# Nanobody mutations against an OmpR/PhoB-type domain-containing protein

The nanobody covers a mostly helical surface of its target, an OmpR/PhoB-type domain-containing protein, where hydrophobic side chains lie among charged ones. All structures and binding outcomes here come from computation, and none has been measured.

Target sequence: MAQDELSILLLGPVRACRGDTLLYLGTPRQREVLAVLAMRSGMVMSVAQIVEAIWVGRRPDSVENMVHTYIGRLRRALEPPGHRPALARVLRSTRPGYTLDIPADAVDTIRFEQDVRGARAARSQADLPRSLYLFQRGLTRWSGRALHEATGPLAEAERIRLAELRQDVLEEMTGVRLLLGDIENVVAELRWMLAEHPMRERLWELLLIALGQTSRRAEALTAFQDARTTLADRLGVEPGHRLQDLHRRLLRSEPVTVWPWWERRVPV

Starting nanobody: QLQLVESGGGLVQAGGSLRLSCTASGSTYNMGWFRQGPGKEREFVAVISRDGSYTYYVDSVKGRFTISRDNAKNTLYLQMNSLKSEDTAVYYCAASLGGFYGEQYWGKGTRVTVSS

The two are predicted to dock like this:
């Protein structure tokens, strides 16, 4: 990164860096105020909006004054050395509240989402090496559970959304890896993910494809039976049509591929 | 940060048994075992879900190895029976905290040597 560029890191513990230098942001509540502003970077957040994003139920009597105090402390950490409070350029007072005035892509969640969109676009153009690179770059931005230590309702909702997006990215990236023939350890990775998410049919689909493409057809047929049993036992349902089509192809010794499983339309 | 400490490795004759343990410094989601033989890449051995209801073993160890866990002690086990020289490796404990791949923590490994 450029030496003086500010970055805000939300894909793990809430952190901020100027260039390579980690900035001291203070207490968990101070960091959570920054996180709220970063999730709305460039937009005005009123004191009331910041309070509602962070506090549920019990609030300090002087919570609005606490927000102003946290802003002052965050400015000490974020503004260039020697700044004056009235001239703050990064964390601005903007009636009726505050604005984190930084480029949107200084926030790692935005960069992650840009990488995901770029990876999907490259995939749709059949540029699979670039698609894989962008998915991988997006995933390397993560350093833990998103918004770690933030406990407010906005952070919780965002954490849930980001975790689901990350899981989608892992599945989509695995599909691109299979299309590229980059299948080393994919089976082990899928088995690990299935131990956590045994009811995600996409993971079973990818497993069947990986085994079928590595001349492990008998193992793929066994994996289908495992999927069927798991879905029946935990959800009371039969495998969906994509899993059944893969099974049929394996029985007929026909080729199996990820193509075109990601063309299913889901509103974005 | 989650810390994982393996123990129980050693030298054993073919056909023998060993029990590996891995103690985690806190609660975990998935836990599992990997191994790295001399001159080979690290390979998956087994995984167990948080509640123990799902297990999976690589084919080369099915029927010989049993993975289990004791969540009250934050401890993972690998019972290895009918050991073969091919099982010689450094065995690594792995765990996740959030239930998603890529946030895995690793131990430093314990060496298992199976002599013929």
């Amino acid at each position: 990164m450029a030496q003086d560029e500010l970055s805000i890191l939300l894909l793990g513990p809430v952190r901020a860096c100027r260039g390579d230098t980690l900035l001291y942001l203070g207490t968990p509540r101070q960091r959570e105020v920054l996180a709220v502003l970063a999730m709305r970077s460039g937009m005005v957040m009123s004191v009331a909006q910041i309070v509602e994003a962070i506090w549920v139920g019990r609030r300090p009597d002087s919570v609005e004054n606490m927000v102003h105090t946290y802003i002052g402390r965050l400015r000490r950490a974020l503004e260039p050395p020697g700044h004056r409070p009235a001239l703050a350029r990064v964390l601005r007072s903007t009636r009726p509240g505050y604005t984190l005035d930084i480029p949107a892509d200084a926030v790692d969640t935005i960069r992650f989402e840009q990488d995901v969109r770029g990876a999907r676009a490259a995939r749709s153009q059949a540029d699979l090496p670039r698609s894989l690179y962008l998915f991988q770059r997006g995933l390397t931005r993560w350093s833990g559970r998103a918004l770690h230590e933030a406990t407010g309702p906005l952070a919780e909702a965002e954490r849930i959304r980001l975790a689901e997006l990350r899981q989608d990215v892992l599945e989509e990236m695995t599909g691109v890896r299979l299309l590229l023939g980059d299948i080393e350890n994919v089976v082990a990775e899928l088995r690990w993910m299935l131990a956590e998410h045994p009811m995600r049919e996409r993971l079973w689909e990818l497993l069947l494809i990986a085994l079928g493409q590595t001349s492990r057809r008998a193992e793929a047929l066994t994996a289908f039976q495992d999927a069927r049993t798991t879905l029946a036992d935990r959800l009371g349902v039969e495998p969906g049509h994509r899993l059944q089509d893969l099974h049929r192809r394996l029985l007929r010794s026909e080729p199996v591929t990820v193509w075109p499983w990601w063309e299913r339309r889901v509103p974005v | 940060q989650l810390q994982l400490v393996e123990s129980g490795g050693g030298l054993v004759q073919a056909g023998g048994s060993l029990r590996l343990s891995c103690t985690a410094s806190g609660s975990t989601y998935n836990m599992g075992w990997f191994r790295q033989g001399p001159g080979k890449e690290r390979e998956f051995v087994a995984v167990i879900s948080r509640d123990g209801s799902y297990t999976y073993y690589v084919d080369s160890v099915k029927g010989r190895f049993t993975i289990s866990r004791d969540n009250a002690k934050n401890t993972l086990y690998l019972q290895m029976n009918s050991l073969k020289s091919e099982d010689t490796a450094v065995y690594y404990c792995a765990a996740s905290l959030g239930g998603f791949y890529g946030e895995q923590y690793w131990g430093k490994g314990t060496r298992v040597t199976v002599s013929s």

Numbering is sequential along each chain and follows no antibody scheme. At the start, binder Asn30, Phe34, Val47, Ala94 and Gln104 surround target Trp192. Each mutant is made from, and compared with, the best sequence so far, called the working design.

## Tyrosine 56 to alanine and tyrosine 101 to glutamine

Replacing both tyrosines leaves predicted binding about the same, and the working design stands. Beside CDR2, Ala56 gives up packing against target Arg191 and a hydrogen bond to Glu219. In CDR3, Gln101 trades target Arg166, Glu189 and Met193 for Leu139. New contacts, including a salt bridge from binder Lys62 to target Asp226, may compensate.

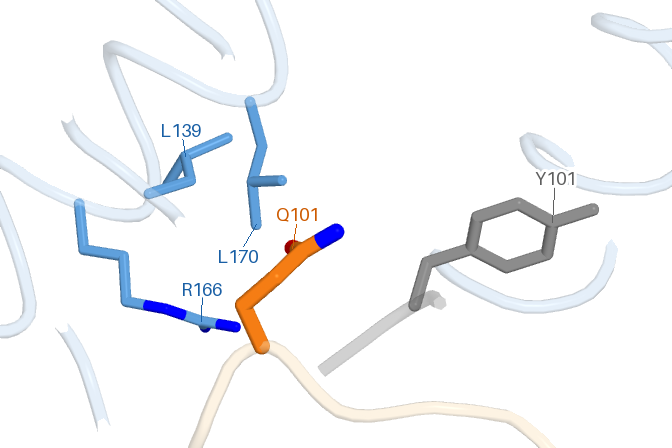
Tyrosine 101 (gray) to glutamine (orange), with target Leu139, Arg166 and Leu170 in blue. Dashes in these pictures mark polar contacts in a single prediction; the description keeps to bonds found in a majority of the models.

## Glycine 99 to arginine

The Arg99 mutant underperforms in silico and is dropped. Glycine's backbone in CDR3 hydrogen-bonds to target His197, whereas arginine only grazes Arg166 and Glu196. The loop may need glycine's flexibility.

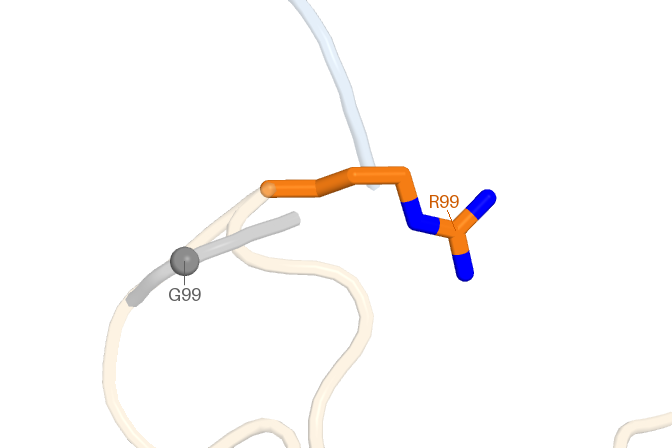
Glycine 99 to arginine, with no target residue near enough to draw.

## Asparagine 30 to aspartate and tyrosine 101 to phenylalanine

This pair performs about equally in silico and is not kept. The nanobody adopts a different pose: Asp30 in CDR1 leaves target Trp192 for a salt bridge with Arg249 and packing against Trp261, while Phe101 meets target Leu179. The tie therefore says little about either mutation at the original site.

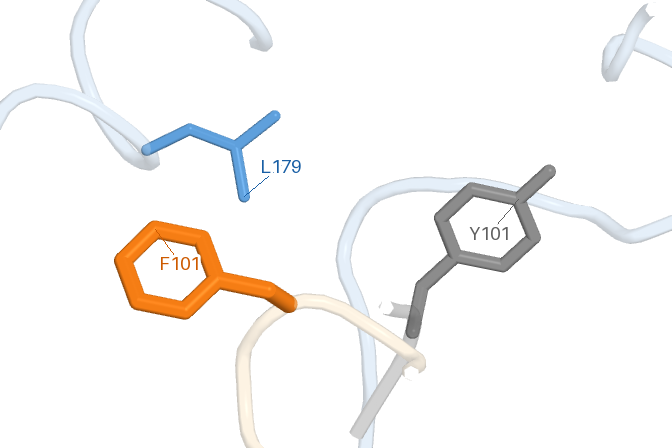
Tyrosine 101 to phenylalanine, with target Leu179.

## Glutamine 104 to lysine

With Lys104, predicted binding is stronger, and this mutant becomes the working design. Near the end of CDR3, lysine keeps glutamine's packing against target Trp192 and adds a salt bridge to Glu189. A long hydrocarbon stem with a positive tip plausibly suits this pairing of ring and acid. Binder Tyr54 also gains contact with target Trp204.

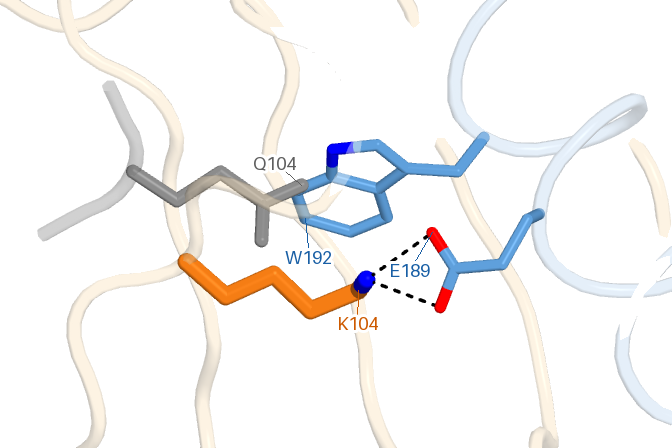
Glutamine 104 to lysine, with target Glu189 and Trp192.

## Asparagine 30 to aspartate

The single Asp30 mutant is predicted to bind far more weakly and is discarded. Asparagine hydrogen-bonds to the backbone of target Trp192 and rests against that residue and Ala195. With aspartate, no reliable pose emerges, perhaps because a charged group that cannot donate a hydrogen bond fits poorly here.

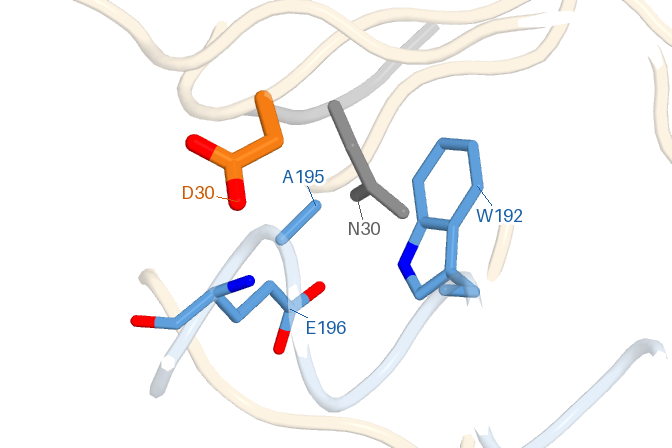
Asparagine 30 to aspartate, with target Trp192, Ala195 and Glu196.

## Isoleucine 48 to leucine

Leu48 makes no clear difference to predicted binding, so isoleucine stays. At the start of CDR2, isoleucine only brushes target Ala195 and leucine makes no lasting contact, so little seems to be at stake.

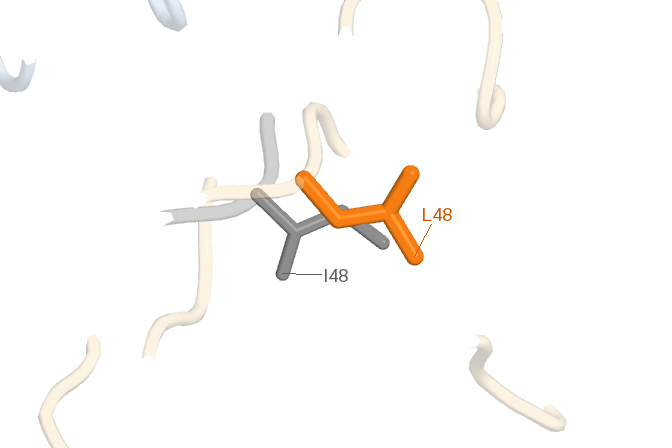
Isoleucine 48 to leucine, with no target residue within drawing range.

## Tyrosine 101 to leucine

The Leu101 mutant outperforms in silico and is carried forward. In the working design, tyrosine packs against target Leu170, Met173, Glu189 and Met193 and hydrogen-bonds to Arg177. Leucine keeps Leu170 and Met193, adds Gln167 and His197, and bonds through its backbone to Arg166. The backbone of binder Glu103 gains a hydrogen bond to target Trp192, while binder Gly99 loses one to target Glu196. The smaller side chain may let CDR3 settle more comfortably.

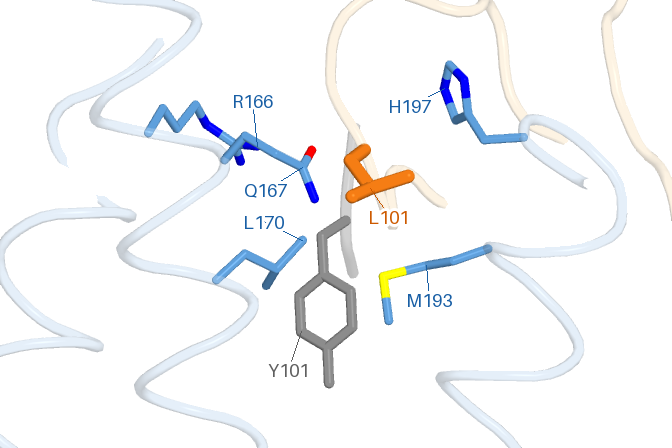
Tyrosine 101 to leucine, with target Arg166, Gln167, Leu170, Met193 and His197.

## Phenylalanine 100 to arginine

Predicted binding is weaker with Arg100, and phenylalanine stays. Both side chains reach from CDR3 to lie against target Arg166, but arginine brings a like charge that probably repels it. Binder Leu101 also loses its backbone bond to that residue.

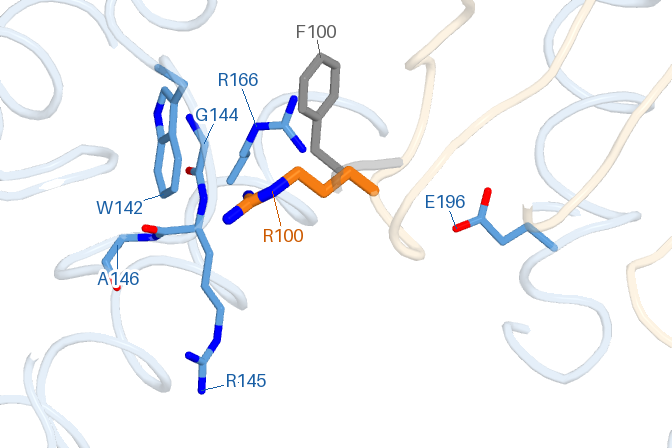
Phenylalanine 100 to arginine, with target residues including Trp142, Arg145 and Arg166.

## Alanine 94 to valine and phenylalanine 100 to arginine

Together, Val94 and Arg100 underperform by a wide margin in silico, and neither is kept. At the base of CDR3, valine touches target Trp192 as alanine does, while Arg100 only skims target Arg166 and the Trp142 loop. Binder Ser96 and Glu103 lose their hydrogen bonds to the target. Valine appears to deepen the penalty of Arg100.

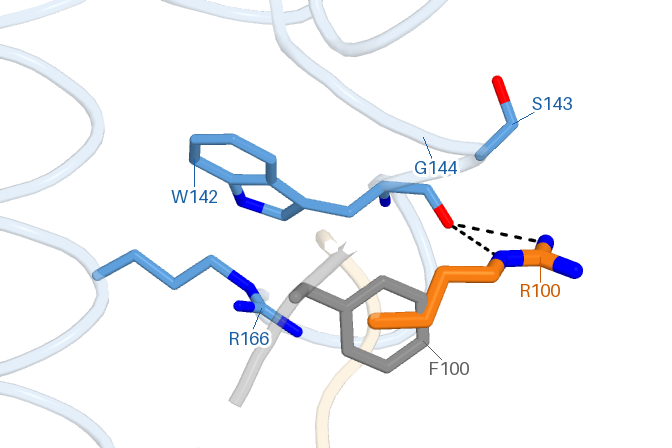
Phenylalanine 100 to arginine, with target Trp142, Ser143, Gly144 and Arg166.

## Serine 96 to arginine

Arg96 makes predicted binding far weaker and is set aside. Serine in CDR3 hydrogen-bonds to target Glu196, while the mutant cannot be placed with confidence. Arginine could in principle pair with glutamate, but it may be too bulky here.

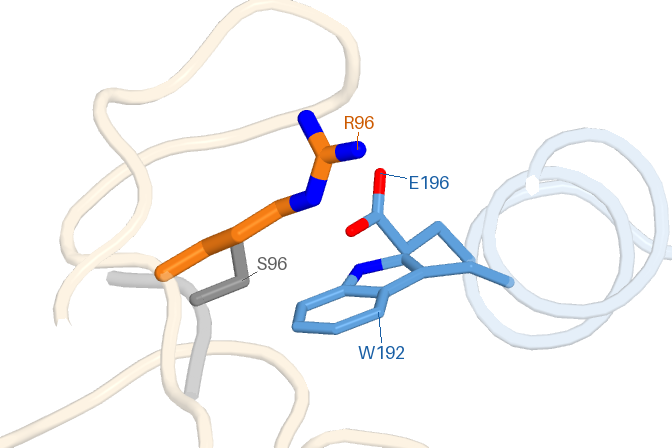
Serine 96 to arginine, with target Trp192 and Glu196.

## Tyrosine 56 to aspartate

The Asp56 mutant is predicted to bind about as tightly as the working design, which stays unchanged. Aspartate trades the hydrogen bond to target Glu219 for a salt bridge with Arg191, but sits near the like-charged Asp226. The pose shifts, adding packing at binder Phe44, Tyr54 and Asp59 and costing hydrogen bonds from Tyr54 and Ser96. Gains and losses seem to cancel.

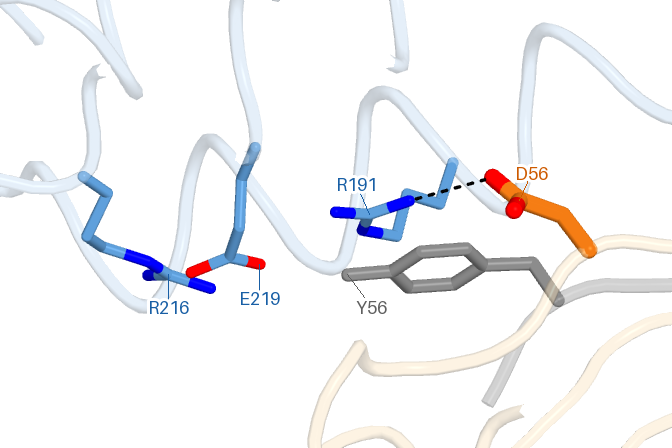
Tyrosine 56 to aspartate, with target Arg191, Arg216 and Glu219.

## Asparagine 30 to methionine

Met30 underperforms heavily in silico and is rejected. Methionine packs against target Trp192, Ala195 and Glu196 but lacks asparagine's bond to the Trp192 backbone, and binder Tyr54 and Glu103 lose hydrogen bonds too. Packing apparently cannot replace the amide.

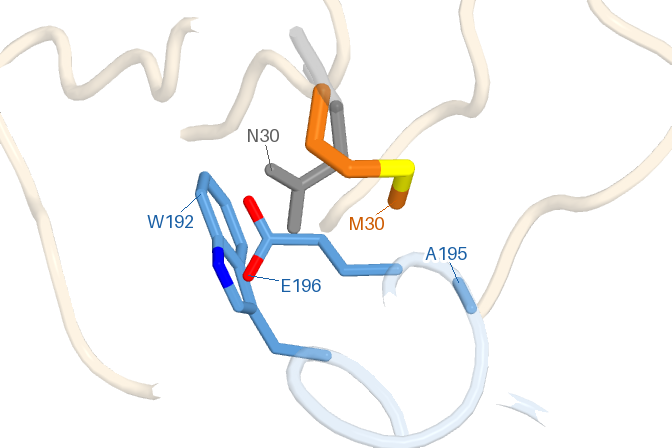
Asparagine 30 to methionine, with target Trp192, Ala195 and Glu196.

## Serine 49 to valine

With Val49, the nanobody is predicted to bind more weakly, so serine remains. Either residue contacts target Ala195, but binder Tyr54 loses its hydrogen bond to target Arg191. The branched side chain may nudge the surrounding CDR2.

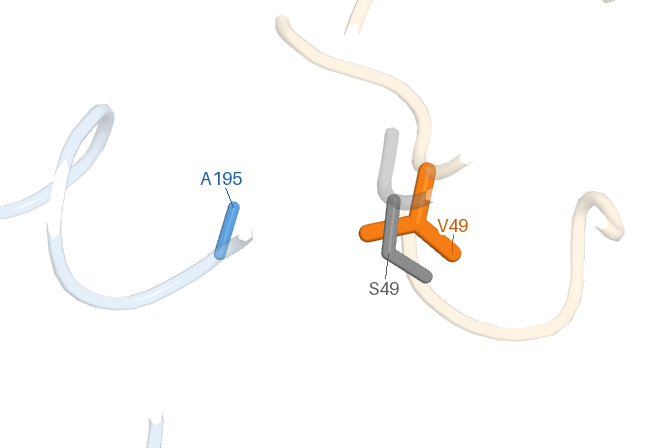
Serine 49 to valine, with target Ala195.

## Tyrosine 56 to aspartate and alanine 94 to valine

This double mutant is predicted to bind more tightly and becomes the working design. Asp56 again exchanges the bond to target Glu219 for a salt bridge with Arg191, and Val94 stays against target Trp192. The pose shifts, with gains and losses much like those of Asp56 alone. Since that single mutant ties, valine appears to help alongside Asp56, although it does not alongside Arg100. The contacts do not explain why.

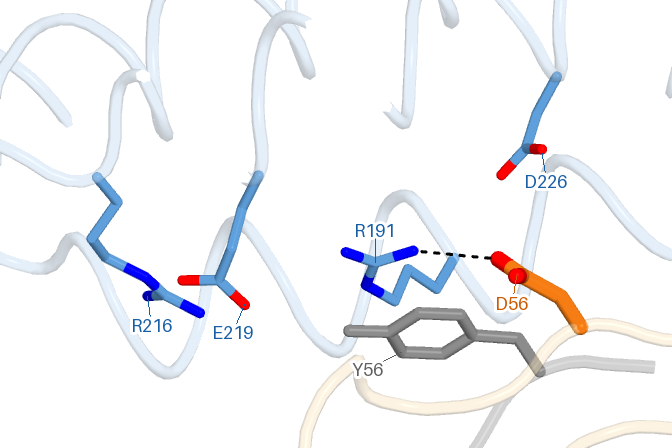
Tyrosine 56 to aspartate, with target Arg191, Arg216, Glu219 and Asp226.

## Leucine 101 to tyrosine

Restoring Tyr101 gives weaker predicted binding, and leucine is retained. Leucine now lies against target Trp142, Ser143 and Gly144, and tyrosine loses Ser143. Binder Phe100 also leaves target Arg145, and binder Asn30 leaves target Ala195, suggesting that the larger ring disturbs the fit.

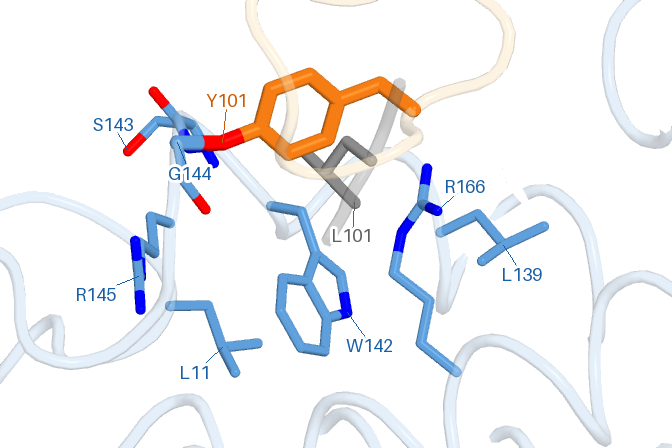
Leucine 101 to tyrosine, with target residues including Trp142, Ser143, Gly144 and Arg145.

## Tyrosine 54 to aspartate and serine 96 to arginine

Predicted binding is far weaker for this pair, which is dropped. Tyr54 in CDR2 nestles against target Leu194, Ala195, Pro198 and Trp204, while Ser96 only grazes target Trp192. The mutant has no dependable pose. Losing the ring may hurt, but Arg96 alone is already very damaging in an earlier mutant, so the effect of Asp54 is unresolved.

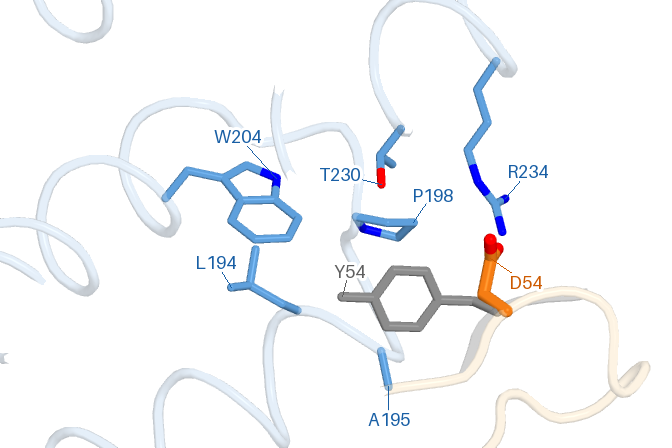
Tyrosine 54 to aspartate, overlaid on the earlier pose, with target residues including Leu194, Ala195, Pro198 and Trp204.

## The final design

The best design carries glutamine 104 to lysine, tyrosine 101 to leucine, tyrosine 56 to aspartate and alanine 94 to valine. It far outperforms the start in silico, and its interface is predicted with moderate confidence.

Final nanobody: QLQLVESGGGLVQAGGSLRLSCTASGSTYNMGWFRQGPGKEREFVAVISRDGSYTDYVDSVKGRFTISRDNAKNTLYLQMNSLKSEDTAVYYCVASLGGFLGEKYWGKGTRVTVSS

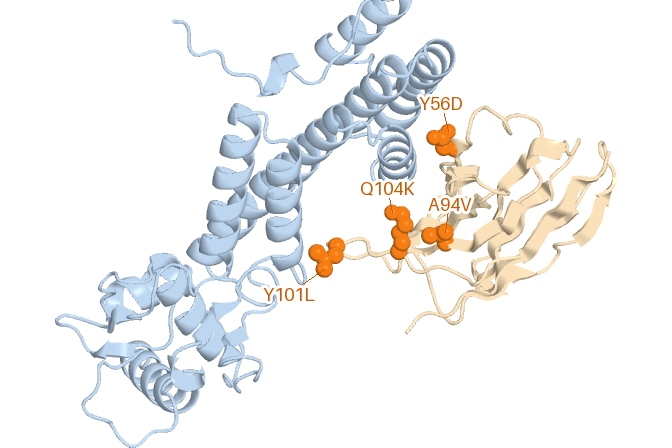
The final complex, with the target pale blue, the binder pale orange and the mutated side chains as orange spheres.

## What this target wants from a binder

The predictions favor enclosing target Trp192 with hydrophobic side chains at binder positions 34, 47 and 94, an asparagine at 30 to bond with its backbone, and a lysine at 104 that also reaches target Glu189. In CDR3, they favor Phe100 and the compact, nonpolar Leu101 against the target's Trp142 loop. Binder Tyr54 covers the hydrophobic patch around target Trp204, though it is never tested alone. Binder Asp56 pairs with target Arg191 but brings a predicted gain only together with Val94.

At this site, the predictions disfavor arginine at binder positions 96, 99 and 100, valine at 49, and aspartate or methionine in place of Asn30.